# Nanobody substitutions against an OmpA-like domain

The target is an OmpA-like domain-containing protein from Burkholderiaceae.

Target sequence: MKIRNTLAAFLLLSAGVTYACMPGQNFDVYFSSGSAAVSSSEILRLANWLVDQRIKYPTQEVLQVDGRAEDHERNARALAKARLQAVVSILKTQHFNQVPVDEHYGVYRSDDVGNGRRVEISILPACPNPCCSDGDMPTKR

Starting nanobody: QLQLVESGGGLVQAGGSMRLSCAASRNVGKDLVGWHRQAPGKQRELVAKIFPRYTKYADSVKGRFTISRDNTKNTVYLQMNSLKVEDTAVYYCAAVPPDENAAYWGQGTQVTVSS

Structure prediction before any mutation:
């Protein structure tokens, strides 16, 4: 039997799944069209999420906040910046600023992004946390 | 379920360069993505990791290796320069999605550095 099962060698390319922690945390704050105002419901939703973050991941390695607007919104770049500033102000008021906030803003083009009227919050928890290992990247334990 | 496929490994002389690719089945721009390696008889170790606009490297590769991401291709790269024989290992791509309990691993790609 010669090399006729070459296709079988690629059937094992599926990534193995290991049970691991969820060290990267993301939250999106949404806005009405043309507005940089954070609604009362979004403030409450963000505040509750920040409490959960403090309980599960008391320290952060990275905190990033990206203000976004859609290209058809009036003064889209300035609007993205204003949205960023509004959410960063809430983070500061909630004392969620123990590491420097990496701030960025930009405009989504008219493309497949579902709702580009948002601020994107991304957190990488610091070690020690349940996801840390000797090697820095979470492994199943 | 996230699938990761590494490519770009092979044989290279010491001092040479090589680029590994990790093709993901979806955009991983918000995932924690890392390259690990396992040399014969050694434990698997982190080489580099990337989070949105954040990278970190093992001391043994700092200044020689660069992790990067192209979200238009759903691909994470490891550029390896000034390769040494001790860089010989199987290199694995791993990703941890933000709202999941699992790390996903590729099958690995062999890198062999000859003197």
């Amino acid at each position: 039997m010669k090399i006729r099962n070459t296709l079988a060698a690629f059937l094992l390319l599926s990534a193995g799944v290991t049970y691991a922690c969820m060290p990267g945390q993301n939250f999106d704050v949404y806005f009405s069209s043309g507005s940089a105002a954070v609604s009362s419901s979004e403030i409450l939703r963000l505040a509750n999420w920040l409490v959960d973050q403090r309980i599960k991941y008391p320290t952060q390695e990275v905190l990033q906040v990206d203000g976004r607007a859609e290209d058809h919104e009036r003064n889209a770049r300035a609007l993205a910046k204003a949205r960023l500033q509004a959410v960063v102000s809430i983070l500061k008021t909630q004392h969620f600023n123990q590491v420097p906030v990496d701030e960025h803003y930009g405009v989504y083009r008219s493309d497949d992004v579902g709702n580009g009227r948002r601020v994107e919050i991304s957190i990488l928890p610091a070690c020690p946390n349940p996801c840390c290992s000797d090697g820095d990247m979470p492994t199943k334990r | 379920q996230l699938q990761l496929v590494e490519s770009g490994g092979g044989l290279v002389q010491a001092g040479g360069s090589m680029r590994l690719s990790c093709a993901a089945s979806r955009n991983v721009g918000k995932d924690l993505v890392g390259w690990h390696r396992q040399a014969p008889g050694k434990q698997r170790e982190l080489v580099a990791k990337i989070f949105p606009r954040y990278t970190k490297y093992a001391d043994s590769v700092k200044g020689r290796f660069t992790i990067s991401r192209d979200n238009t291709k759903n691909t994470v790269y490891l550029q390896m320069n000034s390769l040494k024989v001790e860089d010989t290992a199987v290199y694995y791509c791993a990703a941890v999605p933000p709202d999941e309990n699992a790390a996903y691993w590729g099958q690995g790609t062999q890198v062999t550095v000859s003197s």

All structures here are predicted, and every change in binding is a model's estimate rather than a measurement.

## 1. R53→H

The binder substitution R53→H, in CDR2, is predicted to be harmless but no improvement. Arginine forms salt bridges with target D66 and D102. Histidine gives these up, but hydrogen-bonds to target D66 and Q64 and stays against target H104, which suggests that a full positive charge is dispensable here. The starting design remains the template, the best design so far and the basis of the next mutant.

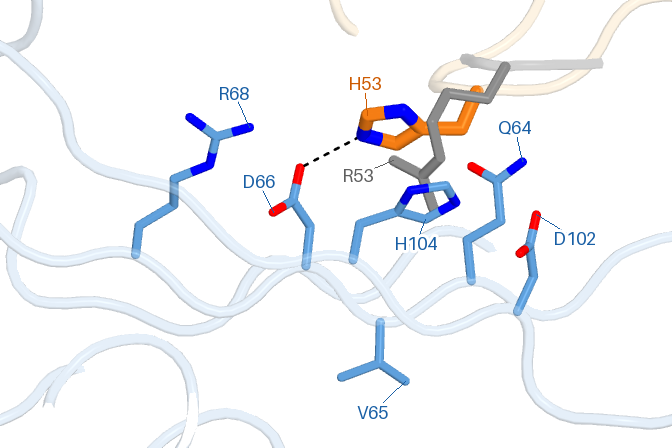
Binder R53→H, old side chain gray and new orange, with target residues including D66, D102 and H104 in blue. Only one of the repeated predictions is pictured each time, with dashes for its possible hydrogen bonds; the text follows the consensus of the predictions, so the two can differ.

## 2. K30→N, V96→Y, A103→H

Combining K30→N in CDR1 with V96→Y and A103→H in CDR3 is expected to hurt badly. In the template, K30 pairs with target D28, V96 rests on target M22, and A103 grazes target T18. The mutant cannot be placed reliably, so its contacts are unknown. Lost charge and added bulk are both plausible causes.

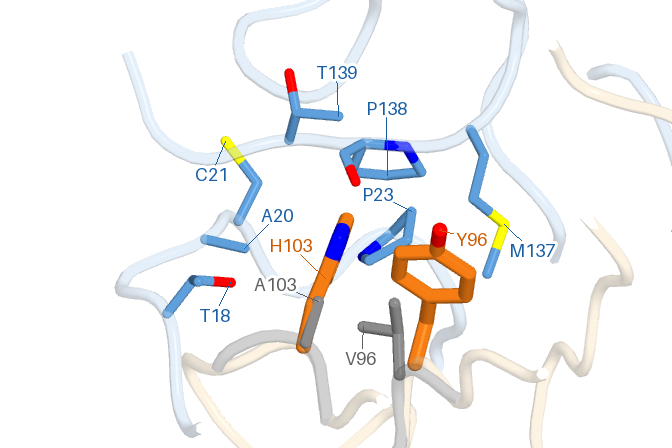
Binder A103→H and V96→Y, overlaid on the template's pose, near target T18, P23 and M137.

## 3. L32→F, Y54→W

With L32→F in CDR1 and Y54→W in CDR2, the mutant is inferior by the score. Binder L32 and Y54 both lie against target L124, and Y54 also hydrogen-bonds to target E61. Larger rings may fit this shared patch poorly, but without a dependable modelled pose, that is conjecture.

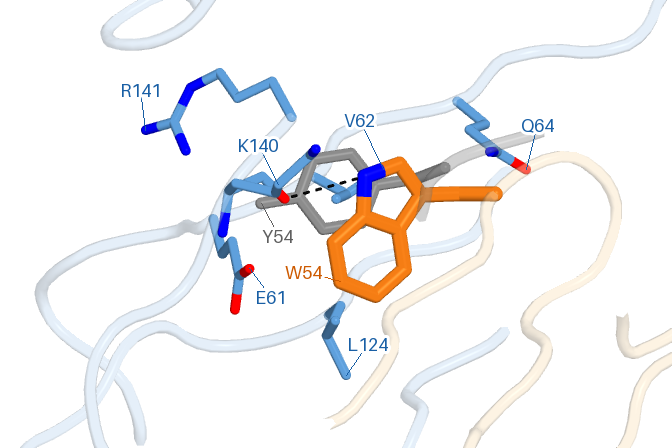
Binder Y54→W with target E61, V62 and L124.

## 4. K30→R

On its own, K30→R in CDR1 is predicted to be helpful. Arginine keeps the salt bridge to target D28 and, though still near the like-charged target R118, adds packing against target N26 and E120. Its longer reach and flat guanidinium group may suit these strands. The pose also shifts, bringing binder N101 against target A20 and C21, with a backbone hydrogen bond to the latter. This mutant becomes the template.

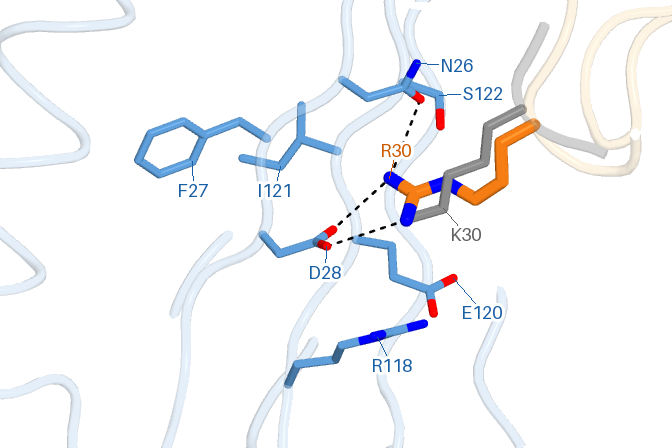
Binder K30→R among target N26, D28, R118 and E120.

## 5. V33→L

The CDR1 substitution V33→L is expected to hurt. Valine has no stable target contact, and leucine only brushes target M22, while binder N101 loses its backbone bond to target C21. The larger side chain may disturb the binder's loops indirectly. Valine stays.

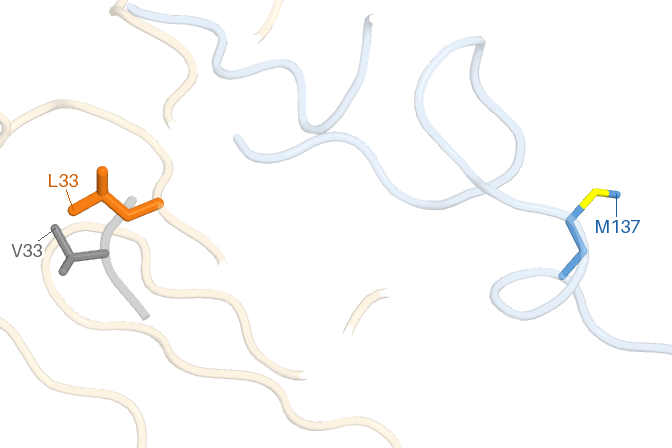
Binder V33→L with target M137.

## 6. L32→I, R53→K

Together, L32→I in CDR1 and R53→K in CDR2 are predicted to be very harmful. The template's leucine meets target P23, L124 and M137, and its arginine bridges target D66 and D102. No trustworthy pose emerges to show what fails. Even conservative exchanges alter branching or hydrogen-bond geometry, and either could matter here.

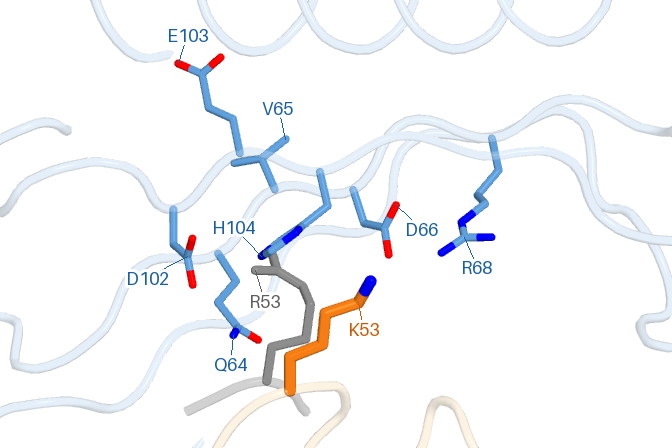
Binder R53→K near target Q64, D66 and D102.

## 7. R30→K, R53→H, A102→Q

A mutant with R30→K, R53→H and A102→Q, one in each CDR, is inferior by the score. Lysine here lacks the salt bridge to target D28, histidine drops those to target D66 and D102, and glutamine finds no lasting partner. Binder P98 also leaves target N26. Given mutants 1 and 4, reversing position 30 is the likeliest cause, though it is not isolated here.

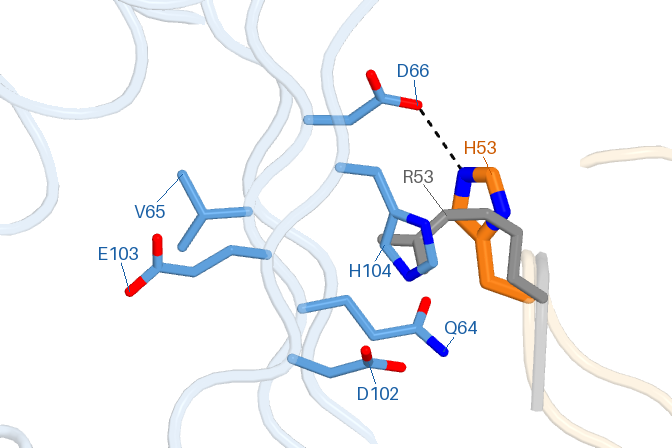
Binder R53→H beside target Q64, D66 and H104.

## 8. P52→Y, D99→G, N101→P

P52→Y in CDR2, with D99→G and N101→P in CDR3, is expected to help. Where P52 hardly reaches the target, tyrosine hydrogen-bonds to target N26 and lies against target S122. Its binder neighbors F51 and Y54 gain backbone hydrogen bonds to target Q64.

Position 99 makes only glancing contact before and after. P101 gives up asparagine's bonds to the backbone of target Y19 and C21, and binder R30 loses its packing on target N26 and E120. A better-seated CDR2 may outweigh these losses, but the credit belongs to the set, and all three enter the template.

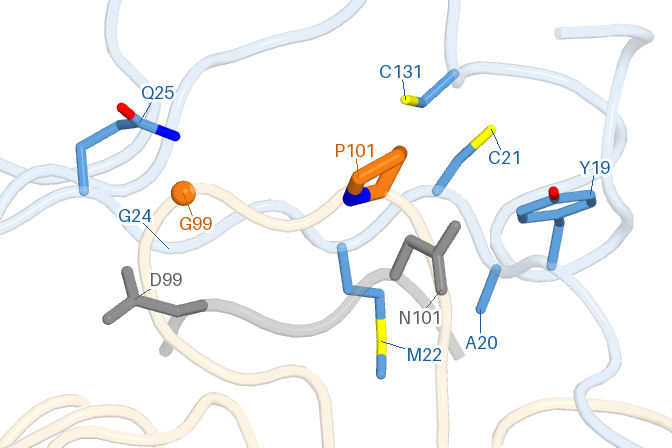
Binder N101→P and D99→G along target Y19, A20, C21 and G24.

## 9. V96→I

In CDR3, V96→I is about level with the template by the score. Isoleucine keeps valine's contact with target P23 and extends to target M137 and P138, while binder Y52 settles against target N26. The extra packing brings no clear predicted gain, so the template is unchanged.

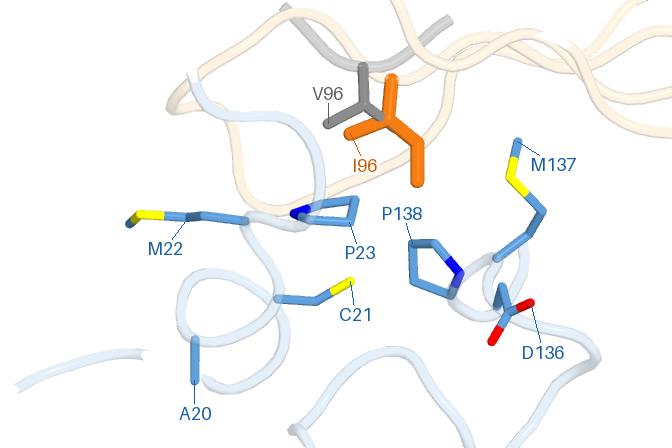
Binder V96→I with target P23, M137 and P138.

## 10. K49→N

K49→N, in CDR2, is predicted to be harmful. Lysine forms a salt bridge with target E61, whereas the shorter, neutral asparagine holds no steady contact. Binder Y54 also stops packing against that glutamate. As a lone substitution, this is good evidence that the model favors a long, positive side chain here.

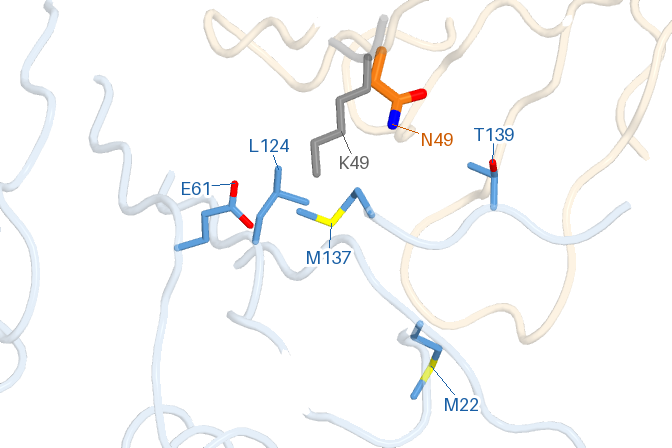
Binder K49→N near target E61, L124 and M137.

## 11. R30→G, A102→I

Pairing R30→G in CDR1 with A102→I in CDR3 is expected to hurt. Glycine forfeits the salt bridge to target D28. Binder Y54 also loses its backbone bond to target Q64, and binder P98 its contact with target N26. Isoleucine newly reaches target Y19, apparently without making up the difference.

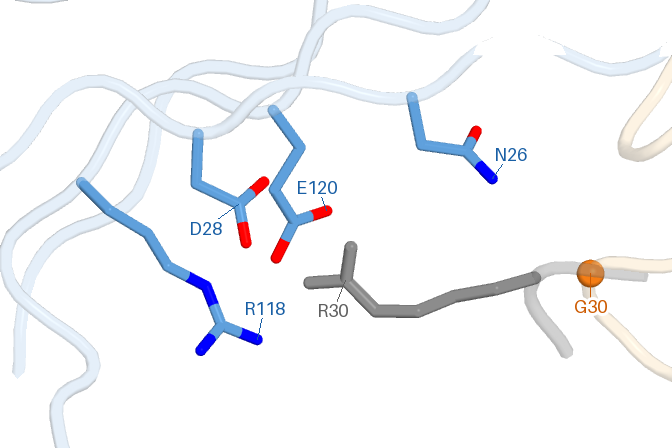
Binder R30→G with target N26, D28, R118 and E120.

## 12. R53→Q, E100→D, P101→L

The mutant carrying R53→Q in CDR2 and E100→D and P101→L in CDR3 is far inferior by the score. Glutamine loses target D102 and trades the salt bridge with target D66 for a hydrogen bond. Position 100 stays peripheral, L101 meets target A20, and binder L32 separates from target L124. Histidine makes similar contacts at position 53 without penalty in mutant 1, so the missing salt bridges alone do not explain the drop.

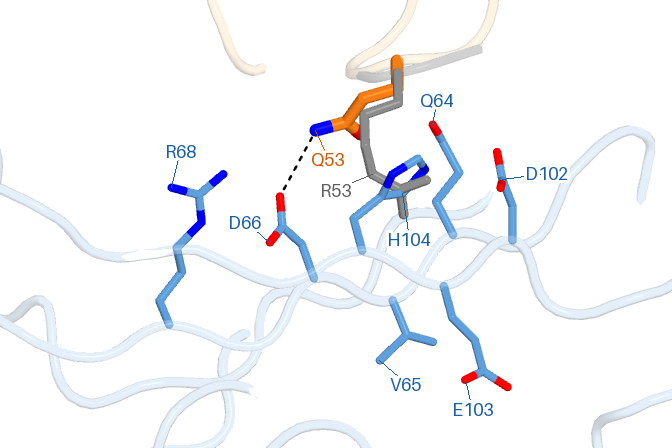
Binder R53→Q near target D66, D102 and H104.

## 13. R53→H, V96→I

Bringing together R53→H in CDR2 and V96→I in CDR3 gives a mutant that is superior by the score. Histidine replaces arginine's salt bridges with a hydrogen bond and packing at target D66, still touching target H104. Isoleucine again reaches target M137 and P138, and binder R30 gains a salt bridge to target E120.

Each substitution is neutral alone, although R53→H is tested alone only in the starting design. The benefit therefore seems to depend on the combination or its background. Both join the template.

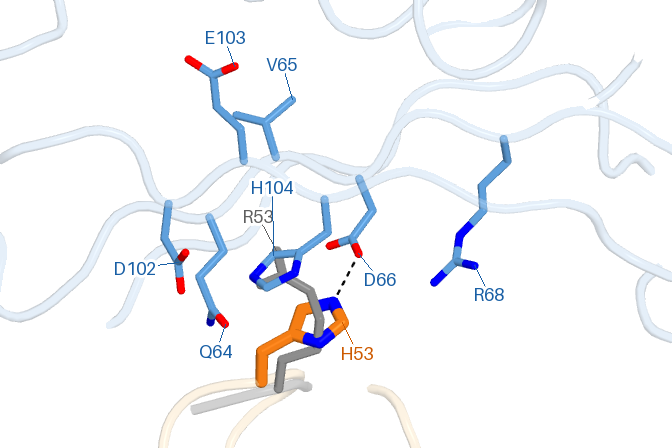
Binder R53→H among target Q64, D66, D102 and H104.

## 14. Y52→R, K56→L

Within CDR2, Y52→R plus K56→L is predicted to be harmful. Arginine gains salt bridges to target D66 and E120, but loses tyrosine's bond to target N26 and sits near the positive target R68. Leucine removes lysine's salt bridge to target E61. Either substitution could be responsible, and new charge pairs evidently do not guarantee a predicted gain.

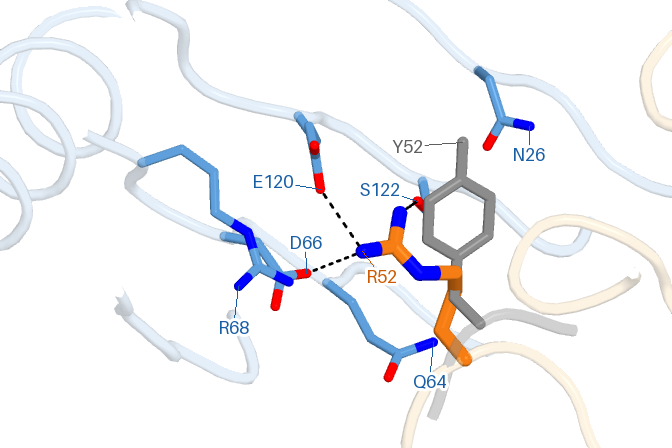
Binder Y52→R with target N26, D66, R68 and E120.

## 15. Y54→L, K56→Q

Y54→L and K56→Q, both in CDR2, are expected to hurt severely. Leucine preserves packing against target V62 and L124 but lacks the hydroxyl to bond with target E61. Glutamine offers that glutamate a hydrogen bond in place of a salt bridge, and binder K49 loses its own bridge to it. Binder L32 and G99 also lose their links to target L124 and G24, respectively. A weakened network around target E61 is a reasonable explanation.

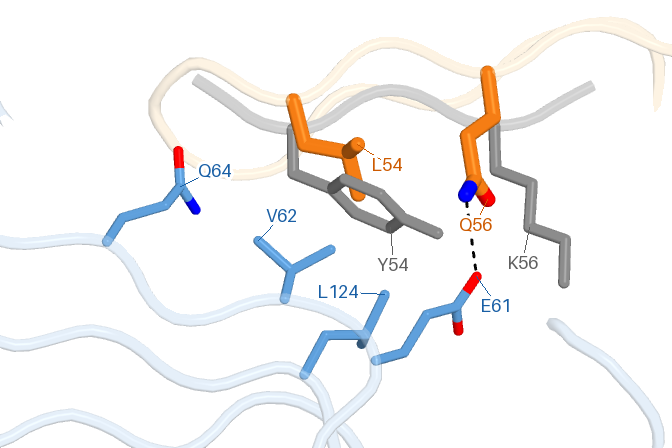
Binder Y54→L and K56→Q beside target E61, V62, Q64 and L124.

## 16. Y52→Q, H53→Y, P101→W

With Y52→Q and H53→Y in CDR2 and P101→W in CDR3, the mutant is far inferior by the score. Glutamine bonds to target S122 instead of N26, tyrosine adds a bond to target R68, and tryptophan exchanges contact with target M22 for A20, C21 and K140. Meanwhile, binder Y54 and G99 lose their backbone bonds to target Q64 and G24. The bulkier rings may displace the loops, though the contacts do not clearly account for so large a loss.

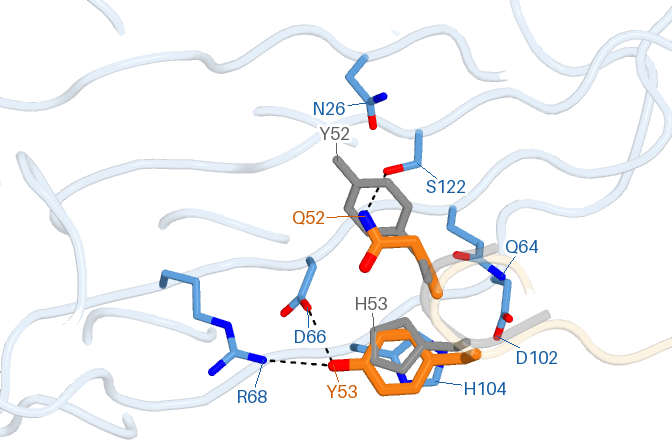
Binder H53→Y and Y52→Q near target N26, D66, R68 and S122.

## The best design and what the target wants

Mutant 13 is the best overall, far superior to the start by the score and with a confidently predicted interface. It carries K30→R, P52→Y, R53→H, V96→I, D99→G and N101→P.

Its sequence: QLQLVESGGGLVQAGGSMRLSCAASRNVGRDLVGWHRQAPGKQRELVAKIFYHYTKYADSVKGRFTISRDNTKNTVYLQMNSLKVEDTAVYYCAAIPPGEPAAYWGQGTQVTVSS

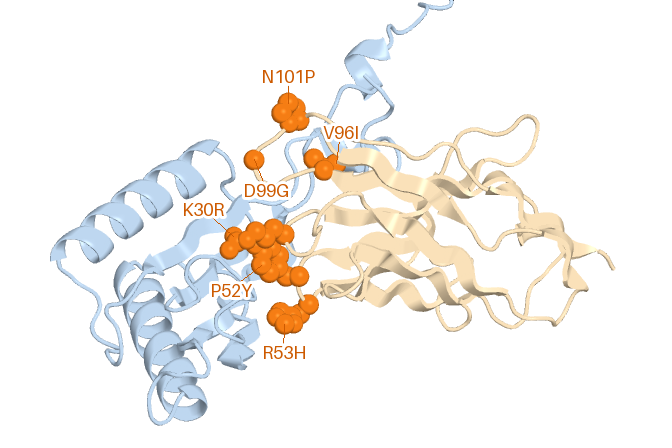
The whole final complex, target pale blue and binder pale orange, with side chains that differ from the start as orange spheres.

The predictions favor long, positive side chains facing the acidic residues of the target's strands: binder R30 at target D28 and E120, and binder K49 and K56 at target E61. Single substitutions support positions 30 and 49, while the remaining preferences rest mostly on combinations and modelled contacts.

In CDR2, they favor a run of rings, most of them able to hydrogen-bond. Binder F51 covers target S122 to L124, Y52 bonds to target N26, H53 to target D66, and Y54 to target E61, while the loop's backbone engages target Q64. Arginine is also acceptable at position 53. Aliphatic binder residues L32 and I96 suit the nonpolar patch around target P23 and M137, and the compact G99 and P101 lie along the target loop at G24 and M22.

The predictions argue against removing the charge at binder positions 30, 49 or 56, enlarging V33, and replacing L32 or Y54. Mutants with large aromatics at 96 or 101 also fare poorly, although always alongside other changes. Above all, they favor preserving the network around target E61 and the backbone hydrogen bonds over simply adding contacts.